Shaping a minibinder against a RidA family protein

The target is a RidA family protein from Pseudomonadota, and the sequence used here may represent just one domain of it. The site lies mainly along two helical stretches rich in alanine, bordered by acidic side chains and loops.

Target sequence: MDPQHINPKNLSHRSDVTVWNGVAYVAGIIPPDNSLSIAEQTAEALAIIDGHLAAAGTDKSRLLTALIHMTDVNRDVAEFNAAWSAWLTPGRLPIRTCVQAGLQGSAYFEVTVTAAMPE

The starting design, a minibinder of 69 residues: SLSGADKIKAIRISEIEDLLVVIVTIDDPNFTEEDQRKVAEELEEELNKLTPLKITVFFINKAKISKNF

Nothing here has been measured at the bench; the structures and all effects on binding are computed predictions.

At the start, the binder lays three strands across the target helix that carries A43, E44 and A47, while its tail reaches the target helix around A78 and A82. Every substitution is made in the binder. Each mutant is built from, and compared with, the working design, meaning the best one so far.

1. What happens when R12M and I60K are made together? R12, on the binder's first strand, forms a salt bridge with target D33 and rests on target L36, while I60, on the third strand, covers target A39 and E40. The mutant ranks worse and is set aside. It cannot be placed reliably on the target. Losing a charge pair or putting a charge into a nonpolar contact could each be responsible.

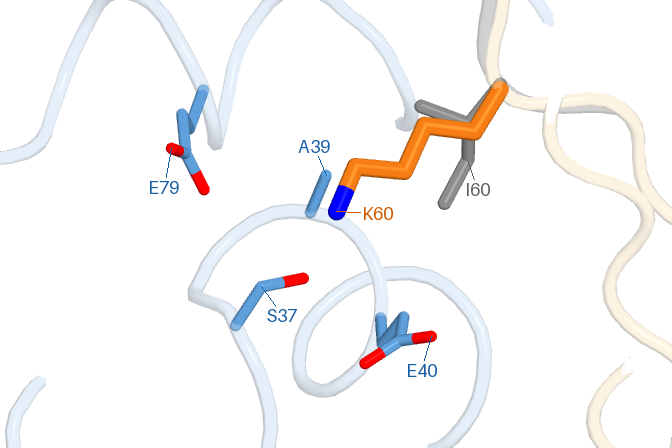
I60K, with the mutant overlaid on the earlier pose near target A39 and E40; in the close-ups, old side chains are gray, new ones orange and target residues blue. Dashes in these pictures mark polar contacts in a single prediction; only those that persist from model to model count as bonds in the text.

2. How does F69Q fare, at the tip of the binder's tail, where phenylalanine touches target V73? The prediction hardly moves, and the starting design stays. Glutamine still touches V73, and its backbone makes a hydrogen bond to target R96, so an aromatic ring seems dispensable here.

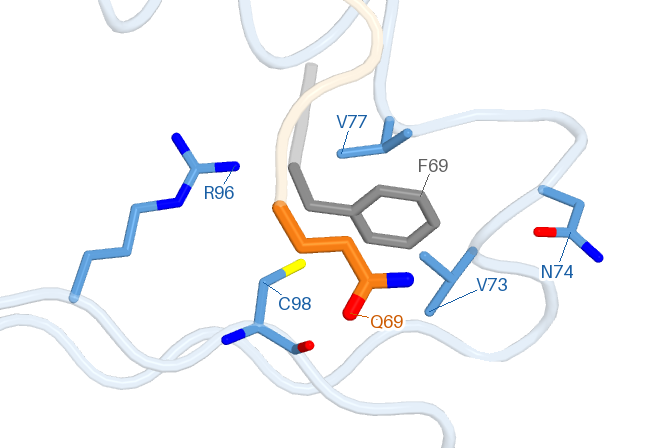
F69Q beside target V73, V77, R96 and C98.

3. What about I16Y with L19V? On the first strand, I16 sits among target P32, E44 and I48, and on the second, L19 lies against target A47. This is a poorer predicted binder, so neither substitution is kept. No dependable bound arrangement emerges. Tyrosine may be too bulky for the space isoleucine fills, though shortening L19 could also matter.

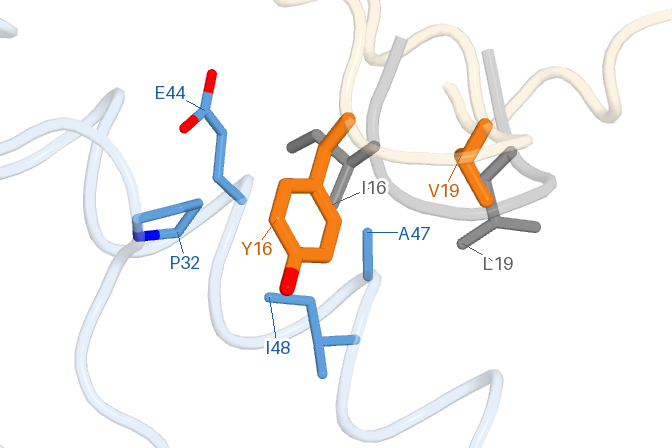
I16Y and L19V with target P32, E44, A47 and I48.

4. Suppose F69Q is paired with K64D: what follows? Both lie in the tail, where F69 touches target V73 and K64 has no lasting partner. The pair comes out ahead in the prediction and becomes the working design. D64 only grazes target A82, and Q69 holds no regular contact. Binder I65 shifts from target A78 to E79, and binder S66 and N68 lose their backbone hydrogen bonds to target N81. Since F69Q alone is neutral, K64D or the combination seems responsible, but the contacts do not explain the gain.

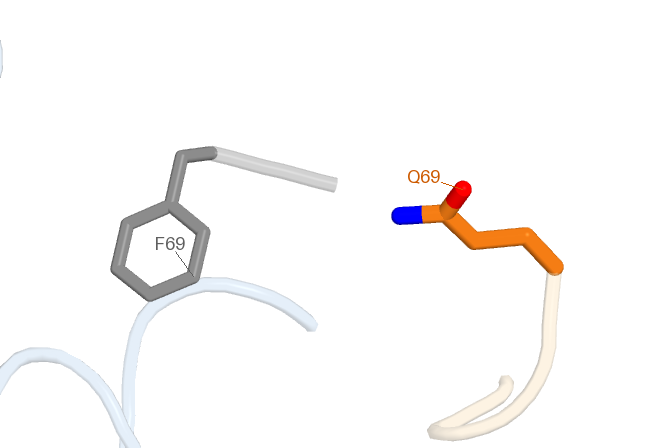
F69Q, with the old binder overlaid on the new pose and no target residue near enough to draw.

5. What should we expect from I23V with F58N? I23, on the second strand, contacts target E40 and A43, and F58, on the third, spreads over target A43, L46, A47 and W87. The predicted effect is positive, and both are carried forward. V23 still meets target A43, and N58 hydrogen bonds to that alanine's backbone. Elsewhere, binder V21 reaches target E44, while E33 and Q36 on the binder's helix gain contacts with target P90 and the backbone of target A86, respectively. Smaller side chains may let the binder settle closer, although neither substitution can be credited alone.

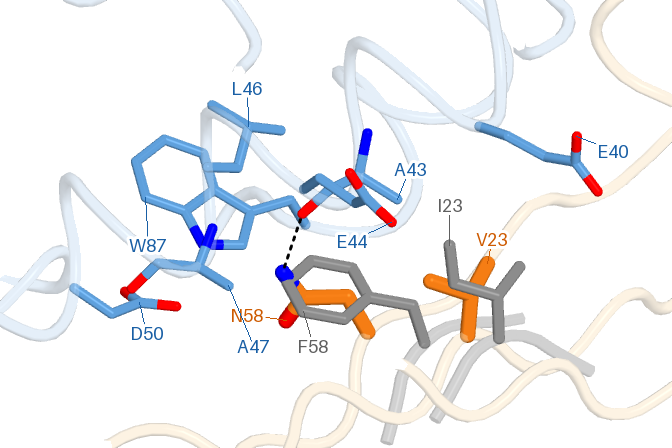
F58N and I23V facing target E40, A43, L46, A47 and W87.

6. What does T56Y do, on the third strand, where threonine touches target A47? The mutant is predicted to bind more tightly and becomes the working design. Tyrosine keeps that contact, extends over target D50 and G51, and hydrogen bonds to the D50 backbone. Glycine leaves a helix surface open, which probably gives a large side chain room to lie flat.

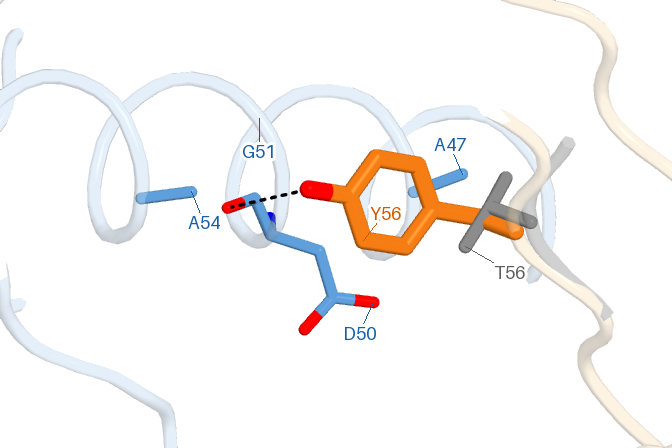
T56Y alongside target A47, D50, G51 and A54.

7. How about N58D, replacing the asparagine that bonds to the backbone of target A43? It ranks far worse, with no trustworthy placement, and N58 stays. Aspartate has nearly the same shape but cannot donate a hydrogen bond to a backbone carbonyl. It also brings negative charge near target D50, and both effects plausibly contribute.

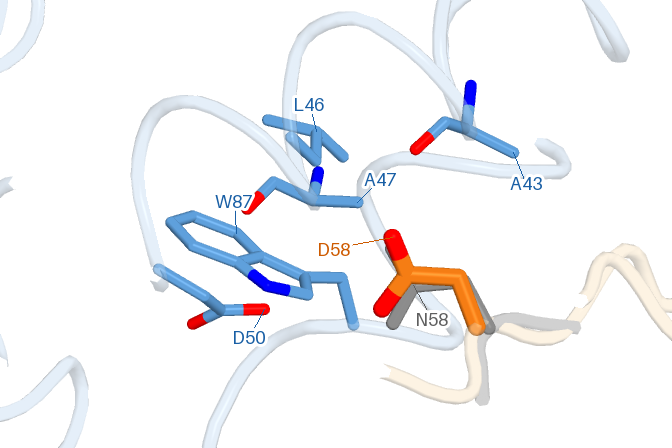
N58D amid target A43, L46, A47, D50 and W87.

8. Where do I16L and Y56F leave us? I16 contacts target P32, E44 and I48, while Y56 covers target A47, D50 and G51 and bonds to the D50 backbone. The mutant ranks about level and is not adopted. Leucine loses target I48, and binder E17 no longer leans on target K9. Phenylalanine gives up the hydrogen bond and target A47 but still covers D50 and G51, suggesting that coverage matters more than the hydroxyl.

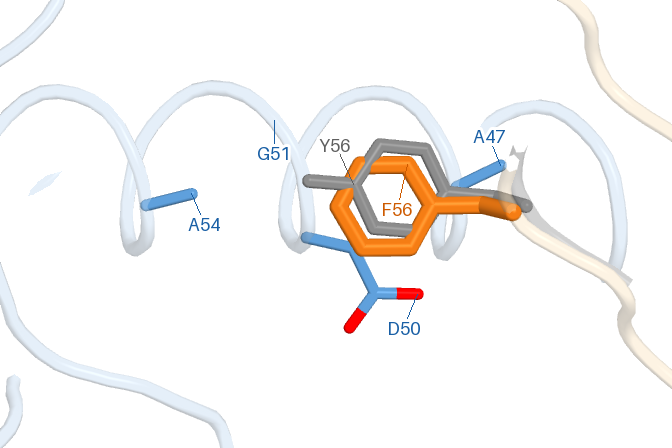
Y56F next to target A47, D50, G51 and A54.

9. And if Y56R comes with Q69F? Y56 lies over target A47, D50 and G51, while Q69 now just brushes target N81. Predicted binding is essentially unchanged, so the working design stands. Arginine lies along target A47 and D50, and phenylalanine meets target V73 and V77. Binder I60 and N61 gain target A82 as binder I65 loses it, binder D64 gains target S85, and binder R12 loses a salt bridge to target E44. A long side chain may stand in for the ring, or gains and losses may simply cancel.

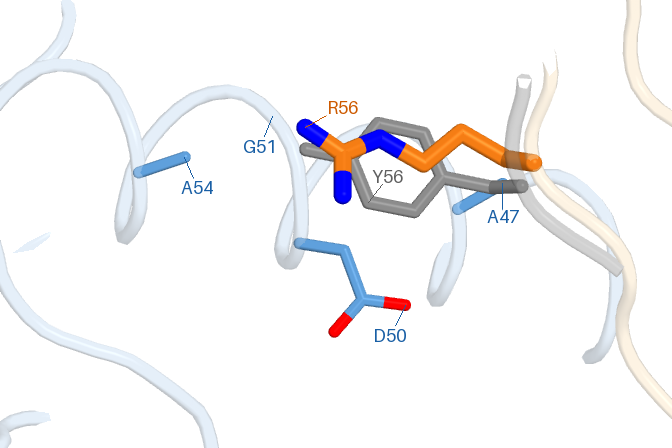
Y56R near target A47, D50, G51 and A54.

10. What comes of E44K with N58V? The binder's E44, on its helix, has no consistent target contact, whereas N58 bonds to the backbone of target A43. The pair comes out far behind in the prediction and is dropped. With no reliable complex to inspect, we might suspect the lost hydrogen bond, but this mutant cannot separate that from the charge reversal.

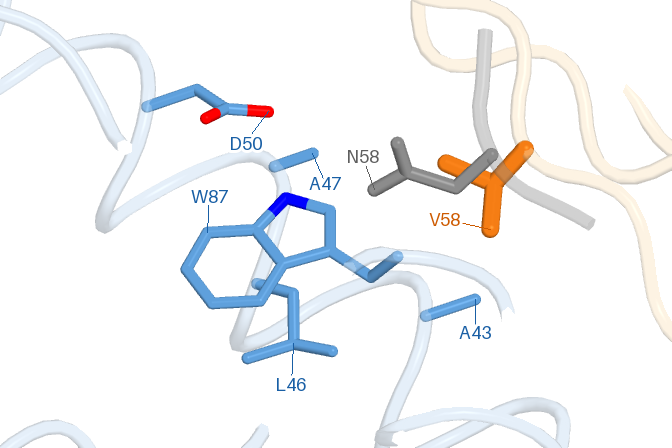
N58V with target A43, L46, A47, D50 and W87.

11. What, then, does N58V do alone at that contact with target A43? It is a far poorer predicted binder, again without a settled position, and N58 is retained. Valine is therefore enough to cause a large loss. It probably fails in two ways, lacking both asparagine's hydrogen bond donor and the reach of the original phenylalanine.

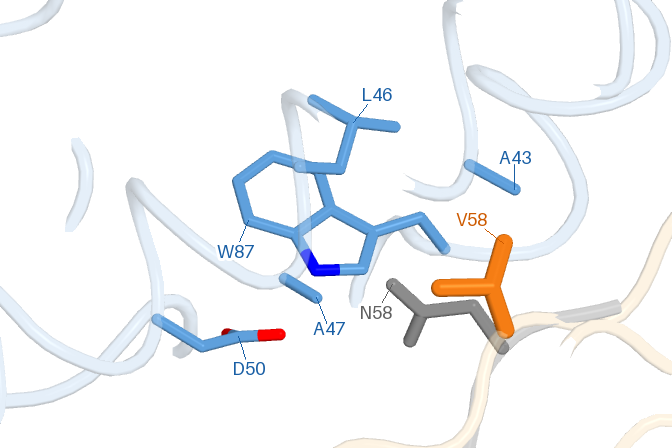
N58V, with the mutant overlaid on the earlier pose by target A43, L46, A47, D50 and W87.

12. How does the tail respond to I65M, where isoleucine rests against target A82? The mutant ranks far better and takes over as the working design. Methionine lies against target A78. Binder I60 now reaches target A82, binder Q36 presses against target A86, and binder N58 gains a hydrogen bond to target D50. A flexible, unbranched side chain may suit this shallow alanine surface and let the rest of the interface seat more closely.

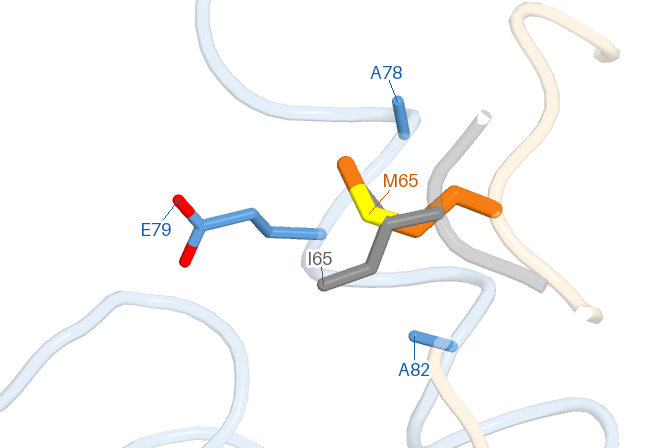
I65M beside target A78, E79 and A82.

13. What is the effect of G4L with E33H? G4, in a loop near the binder's beginning, has no regular partner, and E33, on the helix, touches target P90. The result is a better predicted binder, and both substitutions are kept. L4 makes no lasting contact either, while H33 keeps P90 and hydrogen bonds to the backbone of target S85, A86 and L88. Carbonyls exposed at a helix end should suit histidine better than glutamate, but a contribution from G4L cannot be excluded.

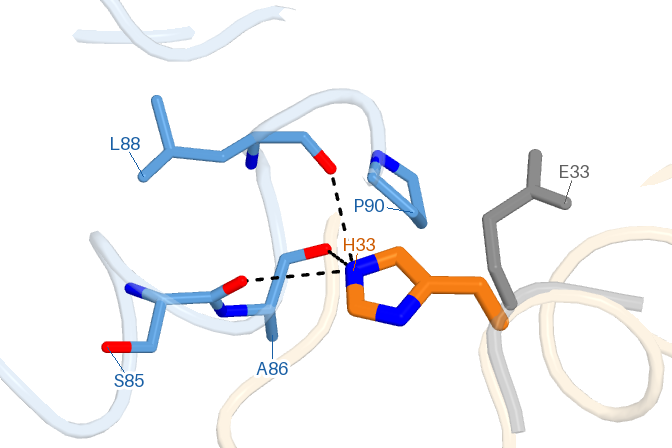
E33H by target S85, A86, L88 and P90.

14. What does H33Y change, given that histidine touches target P90 and bonds to the nearby target backbone? The ranking is much the same, and H33 remains. Tyrosine keeps the proline contact without those hydrogen bonds. Aromatic rings often sit well against proline, which may make up for their loss.

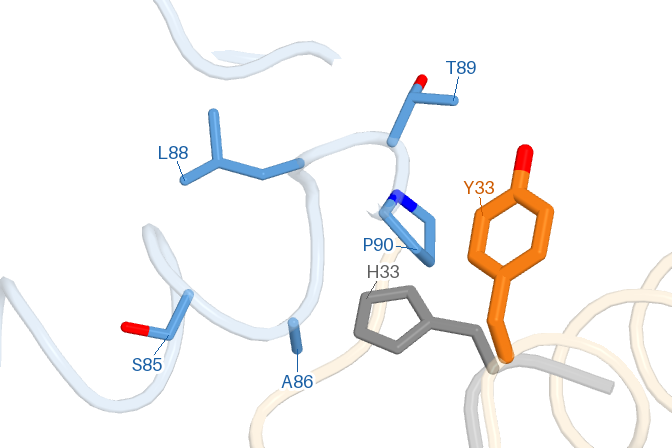
H33Y near target S85, A86, L88, T89 and P90.

15. What about D64N, in the tail, where aspartate now rests on target S85? The predicted effect is neutral, and D64 is kept. Asparagine only skims target N81, A82 and S85, so the negative charge appears unnecessary in this setting.

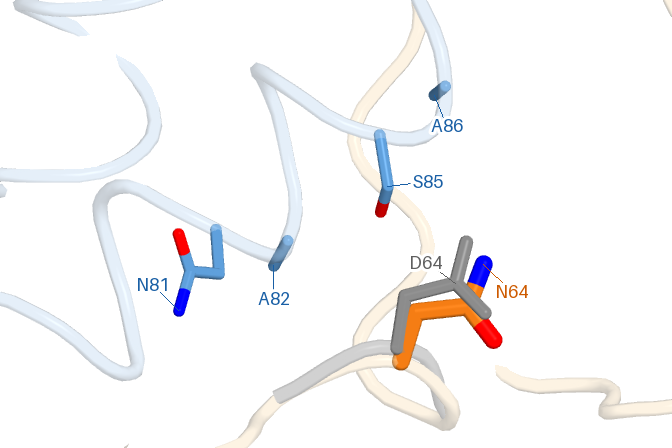
D64N with target N81, A82, S85 and A86.

16. How do H33W and D64K fare together? H33 engages target P90 and the backbone of target S85, A86 and L88, while D64 touches target S85. The prediction is about even, leaving the working design in place. Tryptophan keeps only the proline contact, and lysine lightly brushes target N81, A82 and S85. Binder Q69 gains target C98, while binder I60 loses target A82. Both substituted positions seem tolerant, although opposing effects could be hidden in the pair.

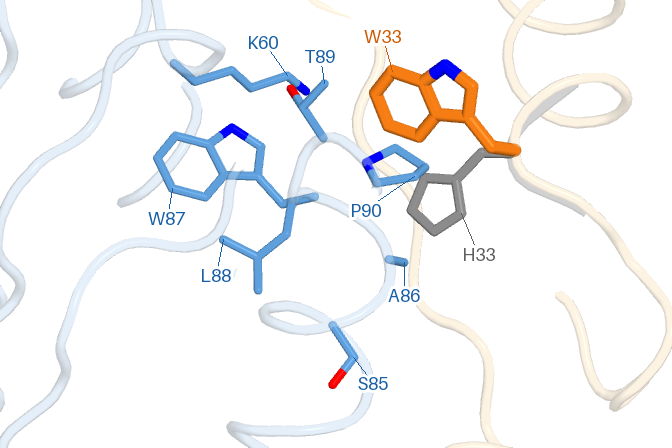
H33W among target S85, A86, W87, L88 and P90.

17. What follows from Y56G, where tyrosine covers target D50 and G51 and bonds to the D50 backbone? The mutant is predicted to bind more weakly, so Y56 stays. Glycine holds no stable contact, although binder L19 picks up target A47. Lost surface coverage is the likely cost, and glycine may also loosen the strand.

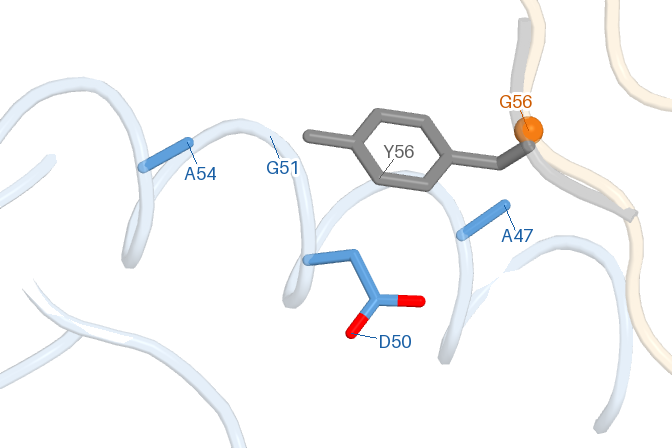
Y56G opposite target A47, D50, G51 and A54.

The best design overall is mutant 13, which carries G4L, I23V, E33H, T56Y, F58N, K64D, I65M and F69Q. It ranks far better than the start, and its interface is predicted with confidence.

Final sequence: SLSLADKIKAIRISEIEDLLVVVVTIDDPNFTHEDQRKVAEELEEELNKLTPLKIYVNFINKADMSKNQ

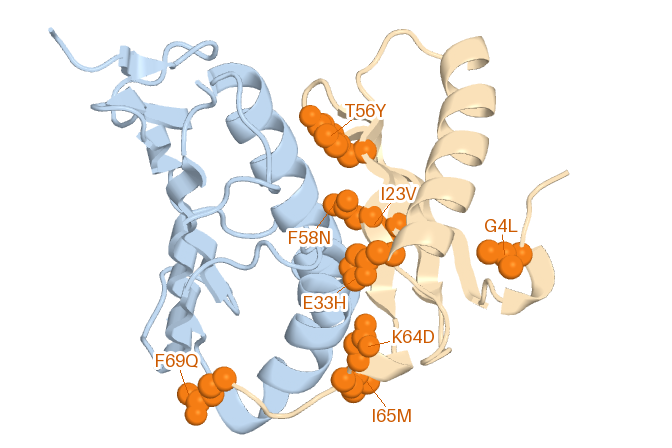
The whole final complex, with the target pale blue, the binder pale orange and side chains that differ from the start as orange spheres.

So what does this target want from a binder? Along the target helix from A39 to G51, the predictions favor a close fit of modest nonpolar side chains, supplied by binder I16, V21, V23 and I60. Polar contacts border them, with binder R12 and S14 engaging target E44 and binder E17 pairing with target K9, though none of these is tested alone. Binder position 58 is the most sensitive of those examined, and favors asparagine bonding to the backbone of target A43. Binder position 56 favors a large side chain such as tyrosine over target D50 and G51.

Along the other target helix, the predictions favor methionine at binder position 65, against target A78, and accept histidine, tyrosine or tryptophan at binder position 33, against target P90 just beyond it. Binder Q36, N61, S66 and N68 add hydrogen bonds in this region, while binder positions 64 and 69 allow some variety.

The clearest things to avoid are aspartate or valine at binder position 58 and glycine at 56. The pairs R12M with I60K and I16Y with L19V are also disfavored, without either member being singled out. Overall, the predictions favor side chains that lie closely over the target's small residues, combined with hydrogen bond donors that can reach its backbone.